Researcher: The target is an E3 ubiquitin-protein ligase RNF180-like protein from Thripinae.

Target sequence: MAVVLQCGKCRHELIRETPTHSAVLTAHGEESQADPKPDGSKCSDVCQSSHWFLKDTAAPWISDLISKAEWTKGKLNCPNCDARIGSFDFVSTSKCACRSHVLPAVHFVKSKVDSKLQGTDLLAALKK

Starting minibinder: NSYEDYWDEMFESLLEFAARVMYRVYKRIKEAEEAAERGDEEALEEYERLREEMEEIKRRRVRFILEDSEESYNDLYDYLERVWRRN

Modelled complex:
């Protein structure tokens, strides 16, 4: 299953996962799982429900912005329309609500981006 | 409380130092990547070493934030100093 995130304002493609390049993280810093299930954790983090957490390698344009800020902190604006869509912060100490994990440093705000599923996995998911 | 204030300042300073080291490692990663694209086999090995250093910094940073202790402070600090001097 490949996730594609697009700017909610202009639909510009922001990130695209491929079979060889994952970009999205859970609030616990883990790569997305194809078959998610509760693991006994009671973490029901509002940040996880309101944010797309990302690797710093999620896309070259993101890595470039992080580098321009010398890996401290900054805002993520859509490279096409300049709408604010998220932020990064490598000097923060934000923890997940469960207190056992540190939130990833890079995120989009879910209300500012649209998600889509791409490729043959969508057809397989519909047959279930 | 002056000790709590002092610790908070040290905590913040270490995270800023970690960011500075990550920035330096990132620049070295980009250099190695470009050299490897030109066919430099030694640069490919260097790229892989630098990527692992970056991930180790991230792991120790997470441990430090969660443990919030002098031991985890020293563990991260000593590693950052070694990486800084090497790169």
């Amino acid at each position: 299953m490949a996730v594609v995130l697009q700017c909610g304002k202009c639909r510009h493609e922001l990130i695209r996962e491929t079979p060889t390049h994952s970009a999205v993280l859970t609030a616990h810093g883990e790569e997305s799982q194809a078959d998610p299930k509760p693991d006994g954790s009671k973490c029901s983090d509002v940040c996880q429900s309101s944010h797309w957490f990302l690797k710093d390698t999620a896309a070259p344009w993101i890595s470039d912005l992080i580098s321009k800020a010398e890996w401290t902190k900054g805002k993520l604006n859509c490279p096409n329309c300049d709408a604010r869509i998220g932020s990064f912060d490598f000097v923060s100490t934000s923890k997940c609500a469960c207190r056992s994990h540190v939130l990833p440093a890079v995120h989009f705000v879910k209300s500012k981006v649209d998600s889509k599923l791409q490729g043959t996995d969508l057809l397989a998911a519909l047959k279930k | 409380n002056s000790y709590e204030d002092y610790w908070d300042e040290m905590f913040e300073s270490l995270l800023e130092f970690a960011a500075r080291v990550m920035y330096r490692v990132y620049k070295r990663i980009k250099e190695a990547e470009e050299a490897a694209e030109r066919g430099d086999e030694e640069a490919l090995e260097e790229y892989e070493r630098l990527r692992e250093e970056m991930e180790e910094i991230k792991r120790r940073r997470v441990r430090f934030i969660l443990e919030d202790s002098e031991e985890s402070y020293n563990d991260l600090y000593d590693y950052l100093e070694r990486v800084w001097r090497r790169n």

Modeller: All structures and binding outcomes discussed here are computed predictions, not measurements.

Researcher: Describe how predicted affinity responds to K58E, in the binder's second helix.

Modeller: Predicted affinity falls. K58 forms a salt bridge with target D56, whereas glutamate finds no steady partner and may be repelled. Binder M22 and R61 also lose their contacts with target F90. The starting design remains the current lead.

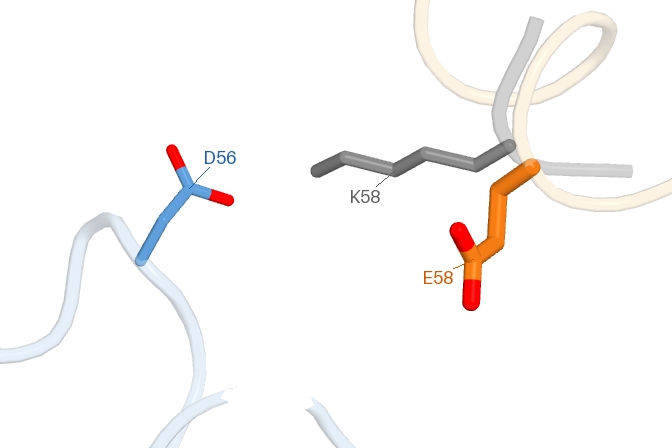
K58E beside target D56, with the old side chain gray, the new one orange and the target residue blue. Dashes in these pictures mark polar contacts in a single prediction; the text counts only contacts that most of the models share.

Researcher: Is Y26M, in the first helix, worth synthesizing for tighter binding?

Modeller: No, it is predicted to bind far worse. Tyrosine rests against target S67 and W71, while the flexible methionine keeps only W71. Binder V62 also loses target V102, and binder L66 loses target K95, suggesting that the disturbance spreads across the interface.

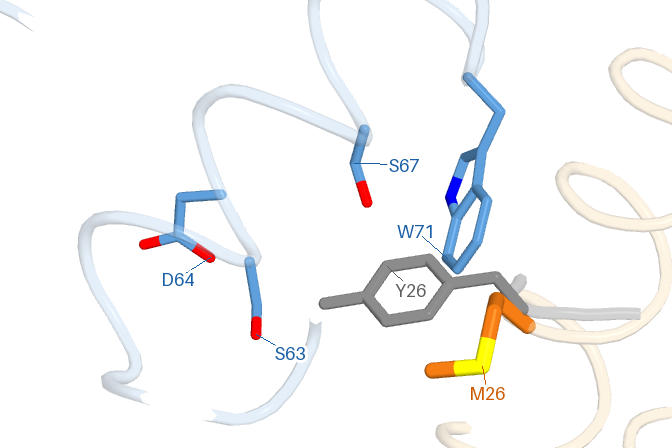
Y26M with target S63, D64, S67 and W71.

Researcher: What's the verdict on L66F, in the second helix?

Modeller: Unfavourable, with much weaker predicted binding. Leucine lies against a target loop at K95, S100, H101 and V102. Phenylalanine keeps those neighbours and adds target R99, so the contacts don't explain the drop. The rigid ring may fit this loop poorly.

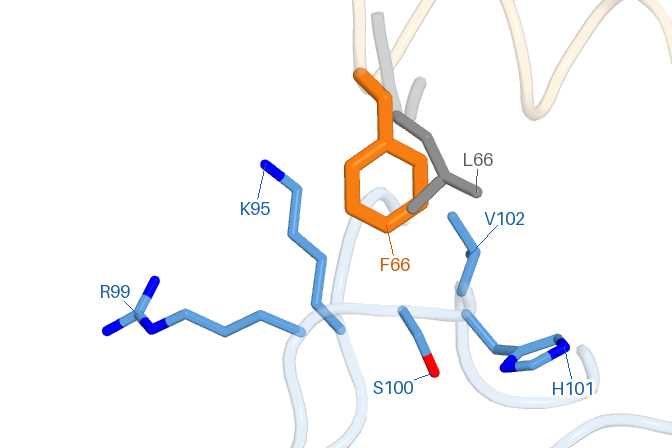
L66F with target K95 and R99 through V102.

Researcher: Is Y26S worth pursuing?

Modeller: Not for binding, which is predicted to stay about the same. Serine gives up target S67 but still sits against target W71 and adds a hydrogen bond to it. That bond, absent with methionine, may compensate for the lost ring. The current lead keeps Y26.

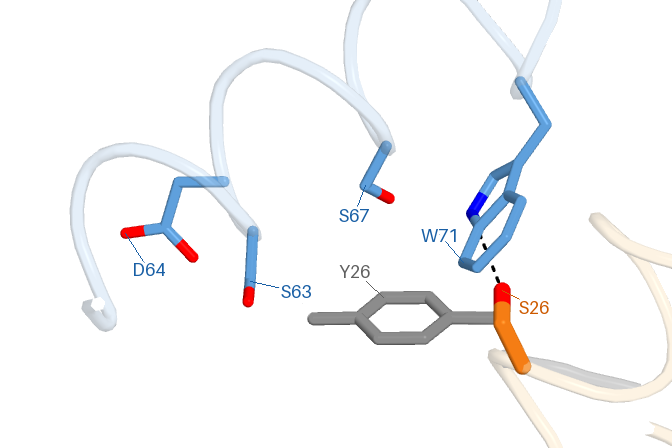
Y26S with target S63, D64, S67 and W71.

Researcher: How would you characterise the impact of L66T on the bound state?

Modeller: The modelled bound state is strongly destabilised. Where leucine nestles against the target loop, the shorter, more polar threonine only grazes K95, S100 and V102. Lost packing may contribute, though that needn't account for the size of the drop.

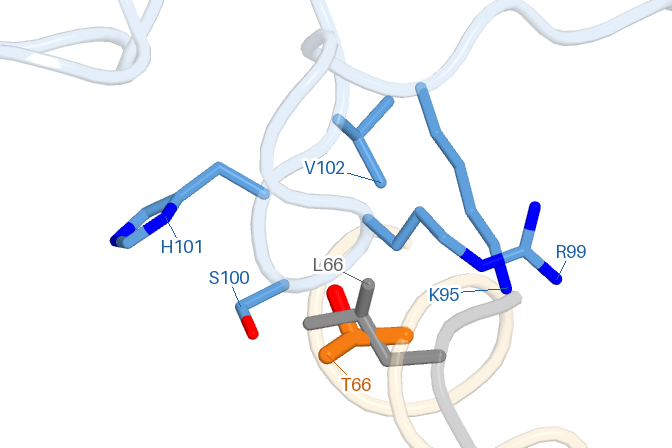
L66T with target K95 and R99 through V102.

Researcher: How does binding shift, if at all, with L66W?

Modeller: Predicted binding shifts sharply downward. Tryptophan keeps target K95 and reaches R99, but abandons leucine's contacts with S100, H101 and V102. Together with phenylalanine, it suggests that this loop accommodates bulky aromatics badly.

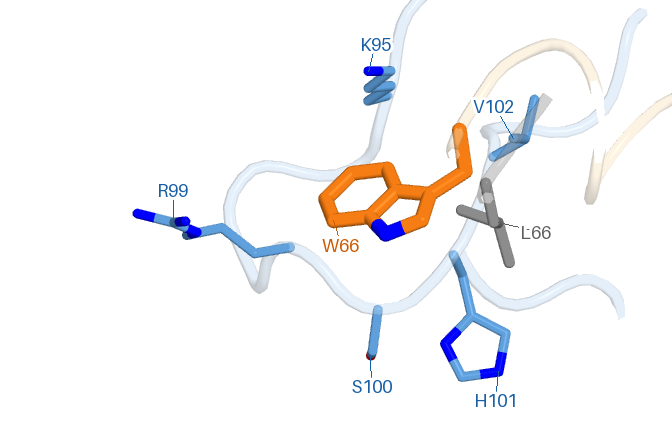
L66W with target K95 and R99 through V102.

Researcher: What happens to predicted affinity with M22Y, in the first helix?

Modeller: Predicted affinity falls steeply. Methionine touches both W71 and F90 on the target, while tyrosine keeps only W71, and binder Y23 loses target S67. A pliable, nonpolar chain probably fits against these aromatic residues better than a stiff ring bearing a hydroxyl.

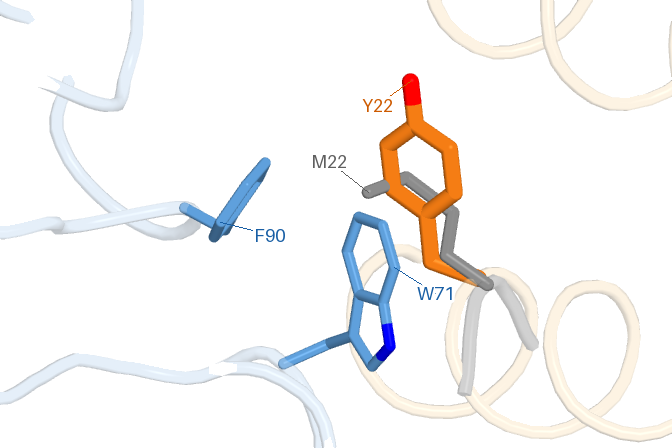
M22Y with target W71 and F90.

Researcher: If I want tighter binding, is K58A worth making?

Modeller: No, it is expected to bind worse. Alanine loses the salt bridge to target D56 and makes no lasting contact of its own. Since removing the charge hurts, as reversing it does, the positive charge itself appears useful.

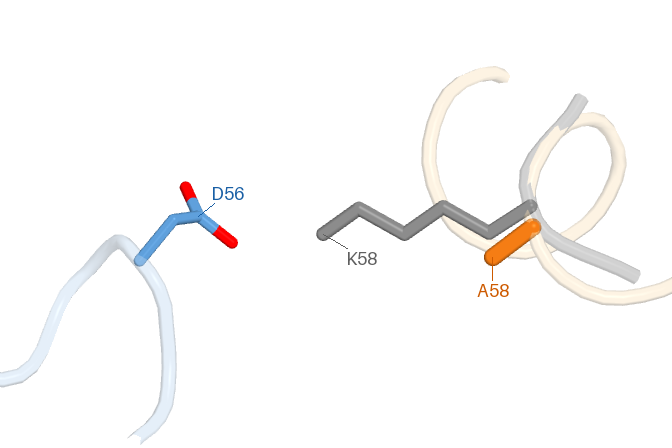
K58A with target D56.

Researcher: What's the verdict on E16L, in the first helix?

Modeller: Favourable: predicted binding improves. Glutamate only brushes target V91, whereas leucine packs against it. Binder L15 already touches that valine, so replacing a charged side chain with a nonpolar one plausibly extends a hydrophobic patch. The E16L design becomes the current lead.

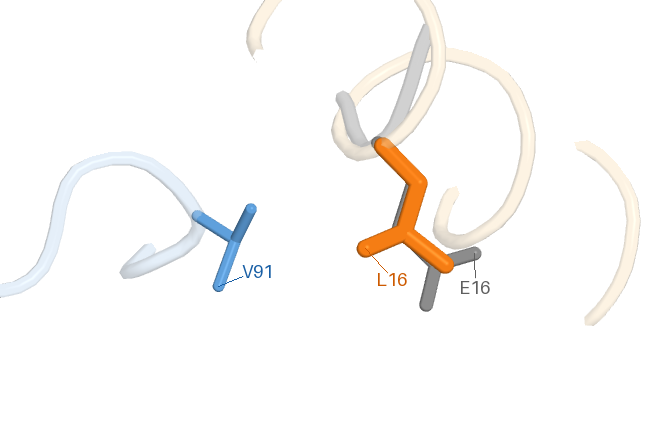
E16L with target V91.

Researcher: On that background, is L66G worth pursuing?

Modeller: No, it is predicted to bind worse. Leucine's packing gives way to faint contact with target K95 and V102, and glycine may also loosen the helix. Binder R61 loses a hydrogen bond that it makes to the target's S92 backbone in the current lead. Binder A19 and R61 gain packing against target W71 and F90 respectively, apparently without making up the difference.

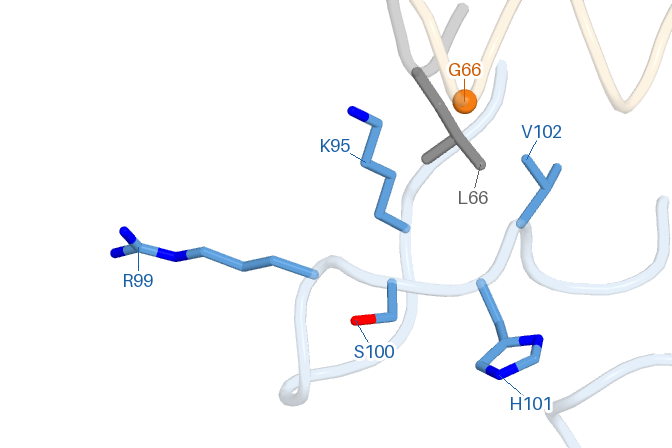
L66G with target K95 and R99 through V102.

Researcher: How does L66Q affect the bound state?

Modeller: Its predicted stability is essentially unaltered. Of leucine's packing partners, glutamine retains only target V102, but it hydrogen-bonds to the target's S100 backbone. Binder A19 and R61 again settle against target W71 and F90. These gains may balance the lost packing, and the current lead keeps L66.

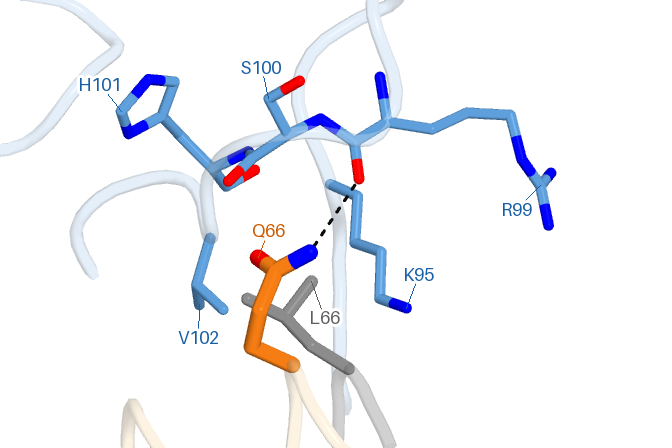
L66Q with target K95 and R99 through V102.

Researcher: Does binding shift with R51Q, in the second helix?

Modeller: Predicted binding doesn't shift appreciably. Arginine only skims target T57, and glutamine has no stable contact, so there seems little to lose at this peripheral position.

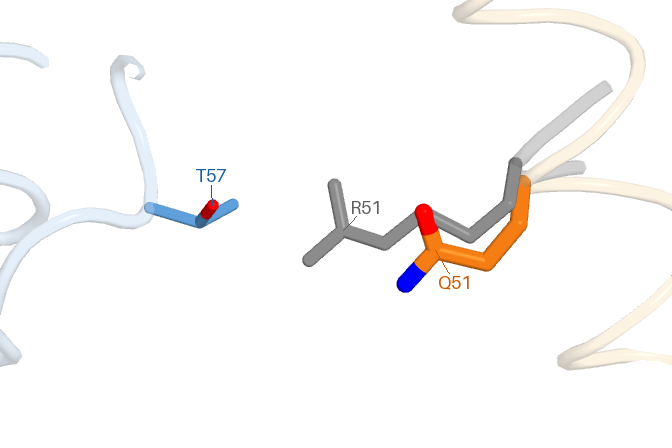
R51Q with target T57.

Researcher: Describe the effect of L66I on affinity.

Modeller: Predicted affinity holds steady. Isoleucine matches leucine in size and hydrophobicity and covers the same target residues, K95, S100, H101 and V102. It branches near the backbone as threonine does, so branching alone is unlikely to explain threonine's result, although that trial lacks E16L.

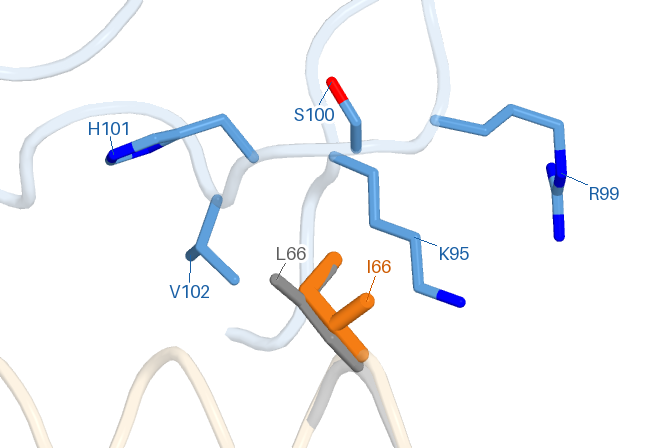
L66I with target K95 and R99 through V102.

Researcher: Would R51I be worth synthesizing to tighten binding?

Modeller: Probably not; computed binding looks unchanged. Arginine's glancing contact with target T57 disappears, and isoleucine finds nothing steady in its place. Neither the polar nor the nonpolar replacement engages the target, and R51 stays.

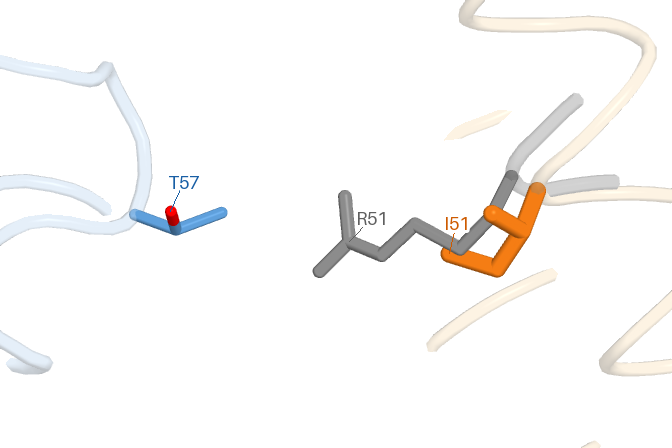
R51I with target T57.

Researcher: What's the verdict on L15M, in the first helix?

Modeller: Neutral, with predicted binding about the same. Methionine leans on target V91 just as leucine does, suggesting that either nonpolar chain serves. Binder R61 loses its hydrogen bond to the target's S92 backbone at no evident cost. The change isn't carried forward.

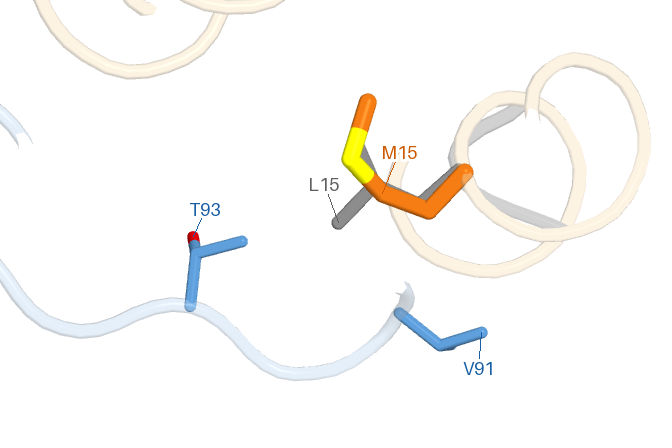
L15M with target V91 and T93.

Researcher: Is L66A worth pursuing?

Modeller: Not for binding; the prediction is about level. Alanine trades leucine's packing for a backbone hydrogen bond with target K95. Binder L15, A19 and R61 gain contact with target S92, W71 and F90 respectively, while R61 loses its bond to S92. Small adjustments may compensate here, so lost leucine packing alone doesn't explain the threonine and glycine results.

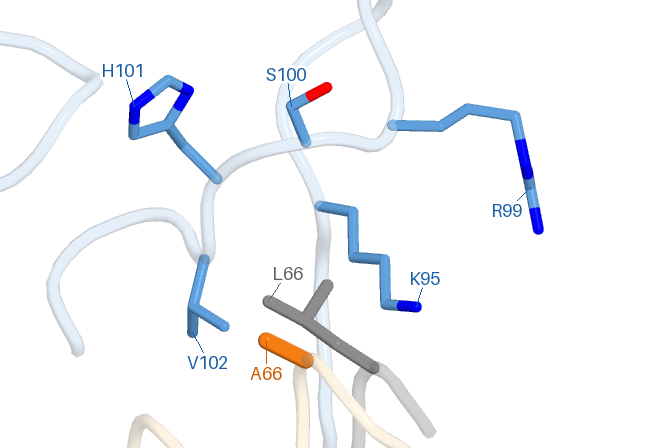
L66A with target K95 and R99 through V102.

Researcher: What does Y23N, in the first helix, do to the bound state?

Modeller: The modelled bound state is stabilised. Asparagine keeps tyrosine's contacts with target E70 and W71, and binder A19 now meets W71 too. The smaller side chain may let the helix sit more snugly, but that A19 contact also appears in trials with no improvement, so the cause is uncertain. Y23N joins E16L in the current lead.

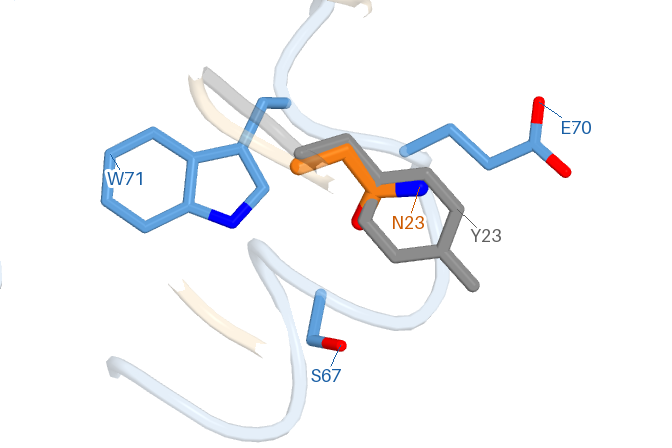
Y23N with target S67, E70 and W71.

Researcher: How does binding shift, if at all, with E45R, in the second helix?

Modeller: There is no clear shift in predicted binding. Neither glutamate nor arginine holds a contact with the target, so the charge reversal is probably too remote to matter. E45 stays.

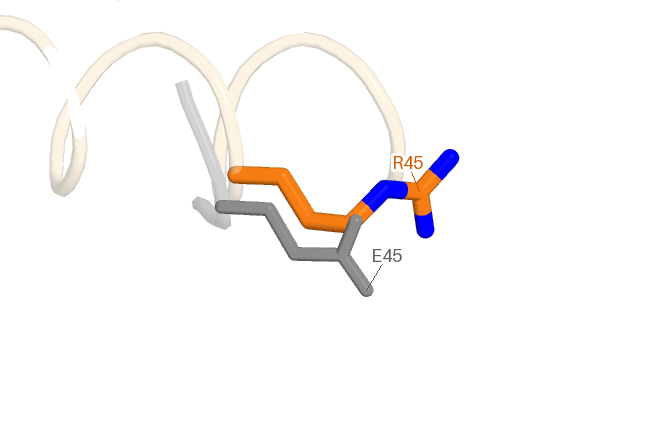
E45R, with no target residue close enough to be drawn.

Researcher: Which design is best overall?

Modeller: The one carrying E16L and Y23N. It is predicted to bind better than the start, and its interface is modelled with confidence.

Final sequence: NSYEDYWDEMFESLLLFAARVMNRVYKRIKEAEEAAERGDEEALEEYERLREEMEEIKRRRVRFILEDSEESYNDLYDYLERVWRRN

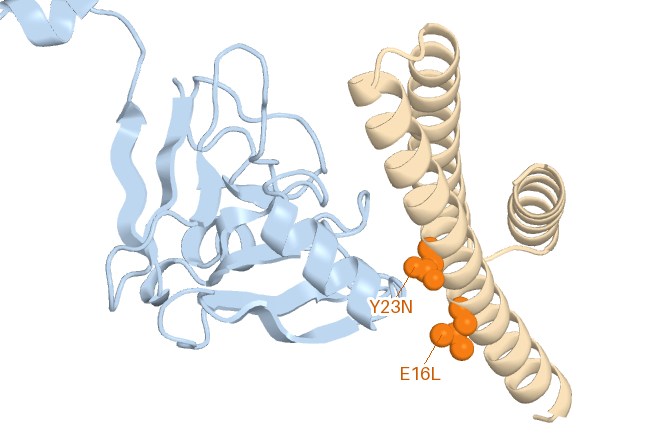
The final complex, with the target pale blue, the binder pale orange and the side chains changed by E16L and Y23N as orange spheres.

Researcher: What does this target want from a binder?

Modeller: The predictions favour close packing around target W71, supplied by binder A19, M22, N23, Y26 and M54. They prefer flexible methionine to tyrosine at 22, where it also reaches target F90, and the smaller asparagine to tyrosine at 23. Position 26 accepts tyrosine or serine. Beside target V91, they favour nonpolar side chains: leucine at 16, and leucine or methionine at 15.

They also favour a positive charge at binder position 58, opposite target D56. In the final model, binder R61 hydrogen-bonds to the target backbone at F90 and S92, while binder F11, V62 and I65 between them cover target T93 and V102, though no trial varies those positions.

At binder position 66, nothing tried beats leucine, with isoleucine, glutamine and alanine roughly level. The predictions argue against phenylalanine, tryptophan, threonine or glycine there, methionine at 26, tyrosine at 22, and removing or reversing the charge at 58.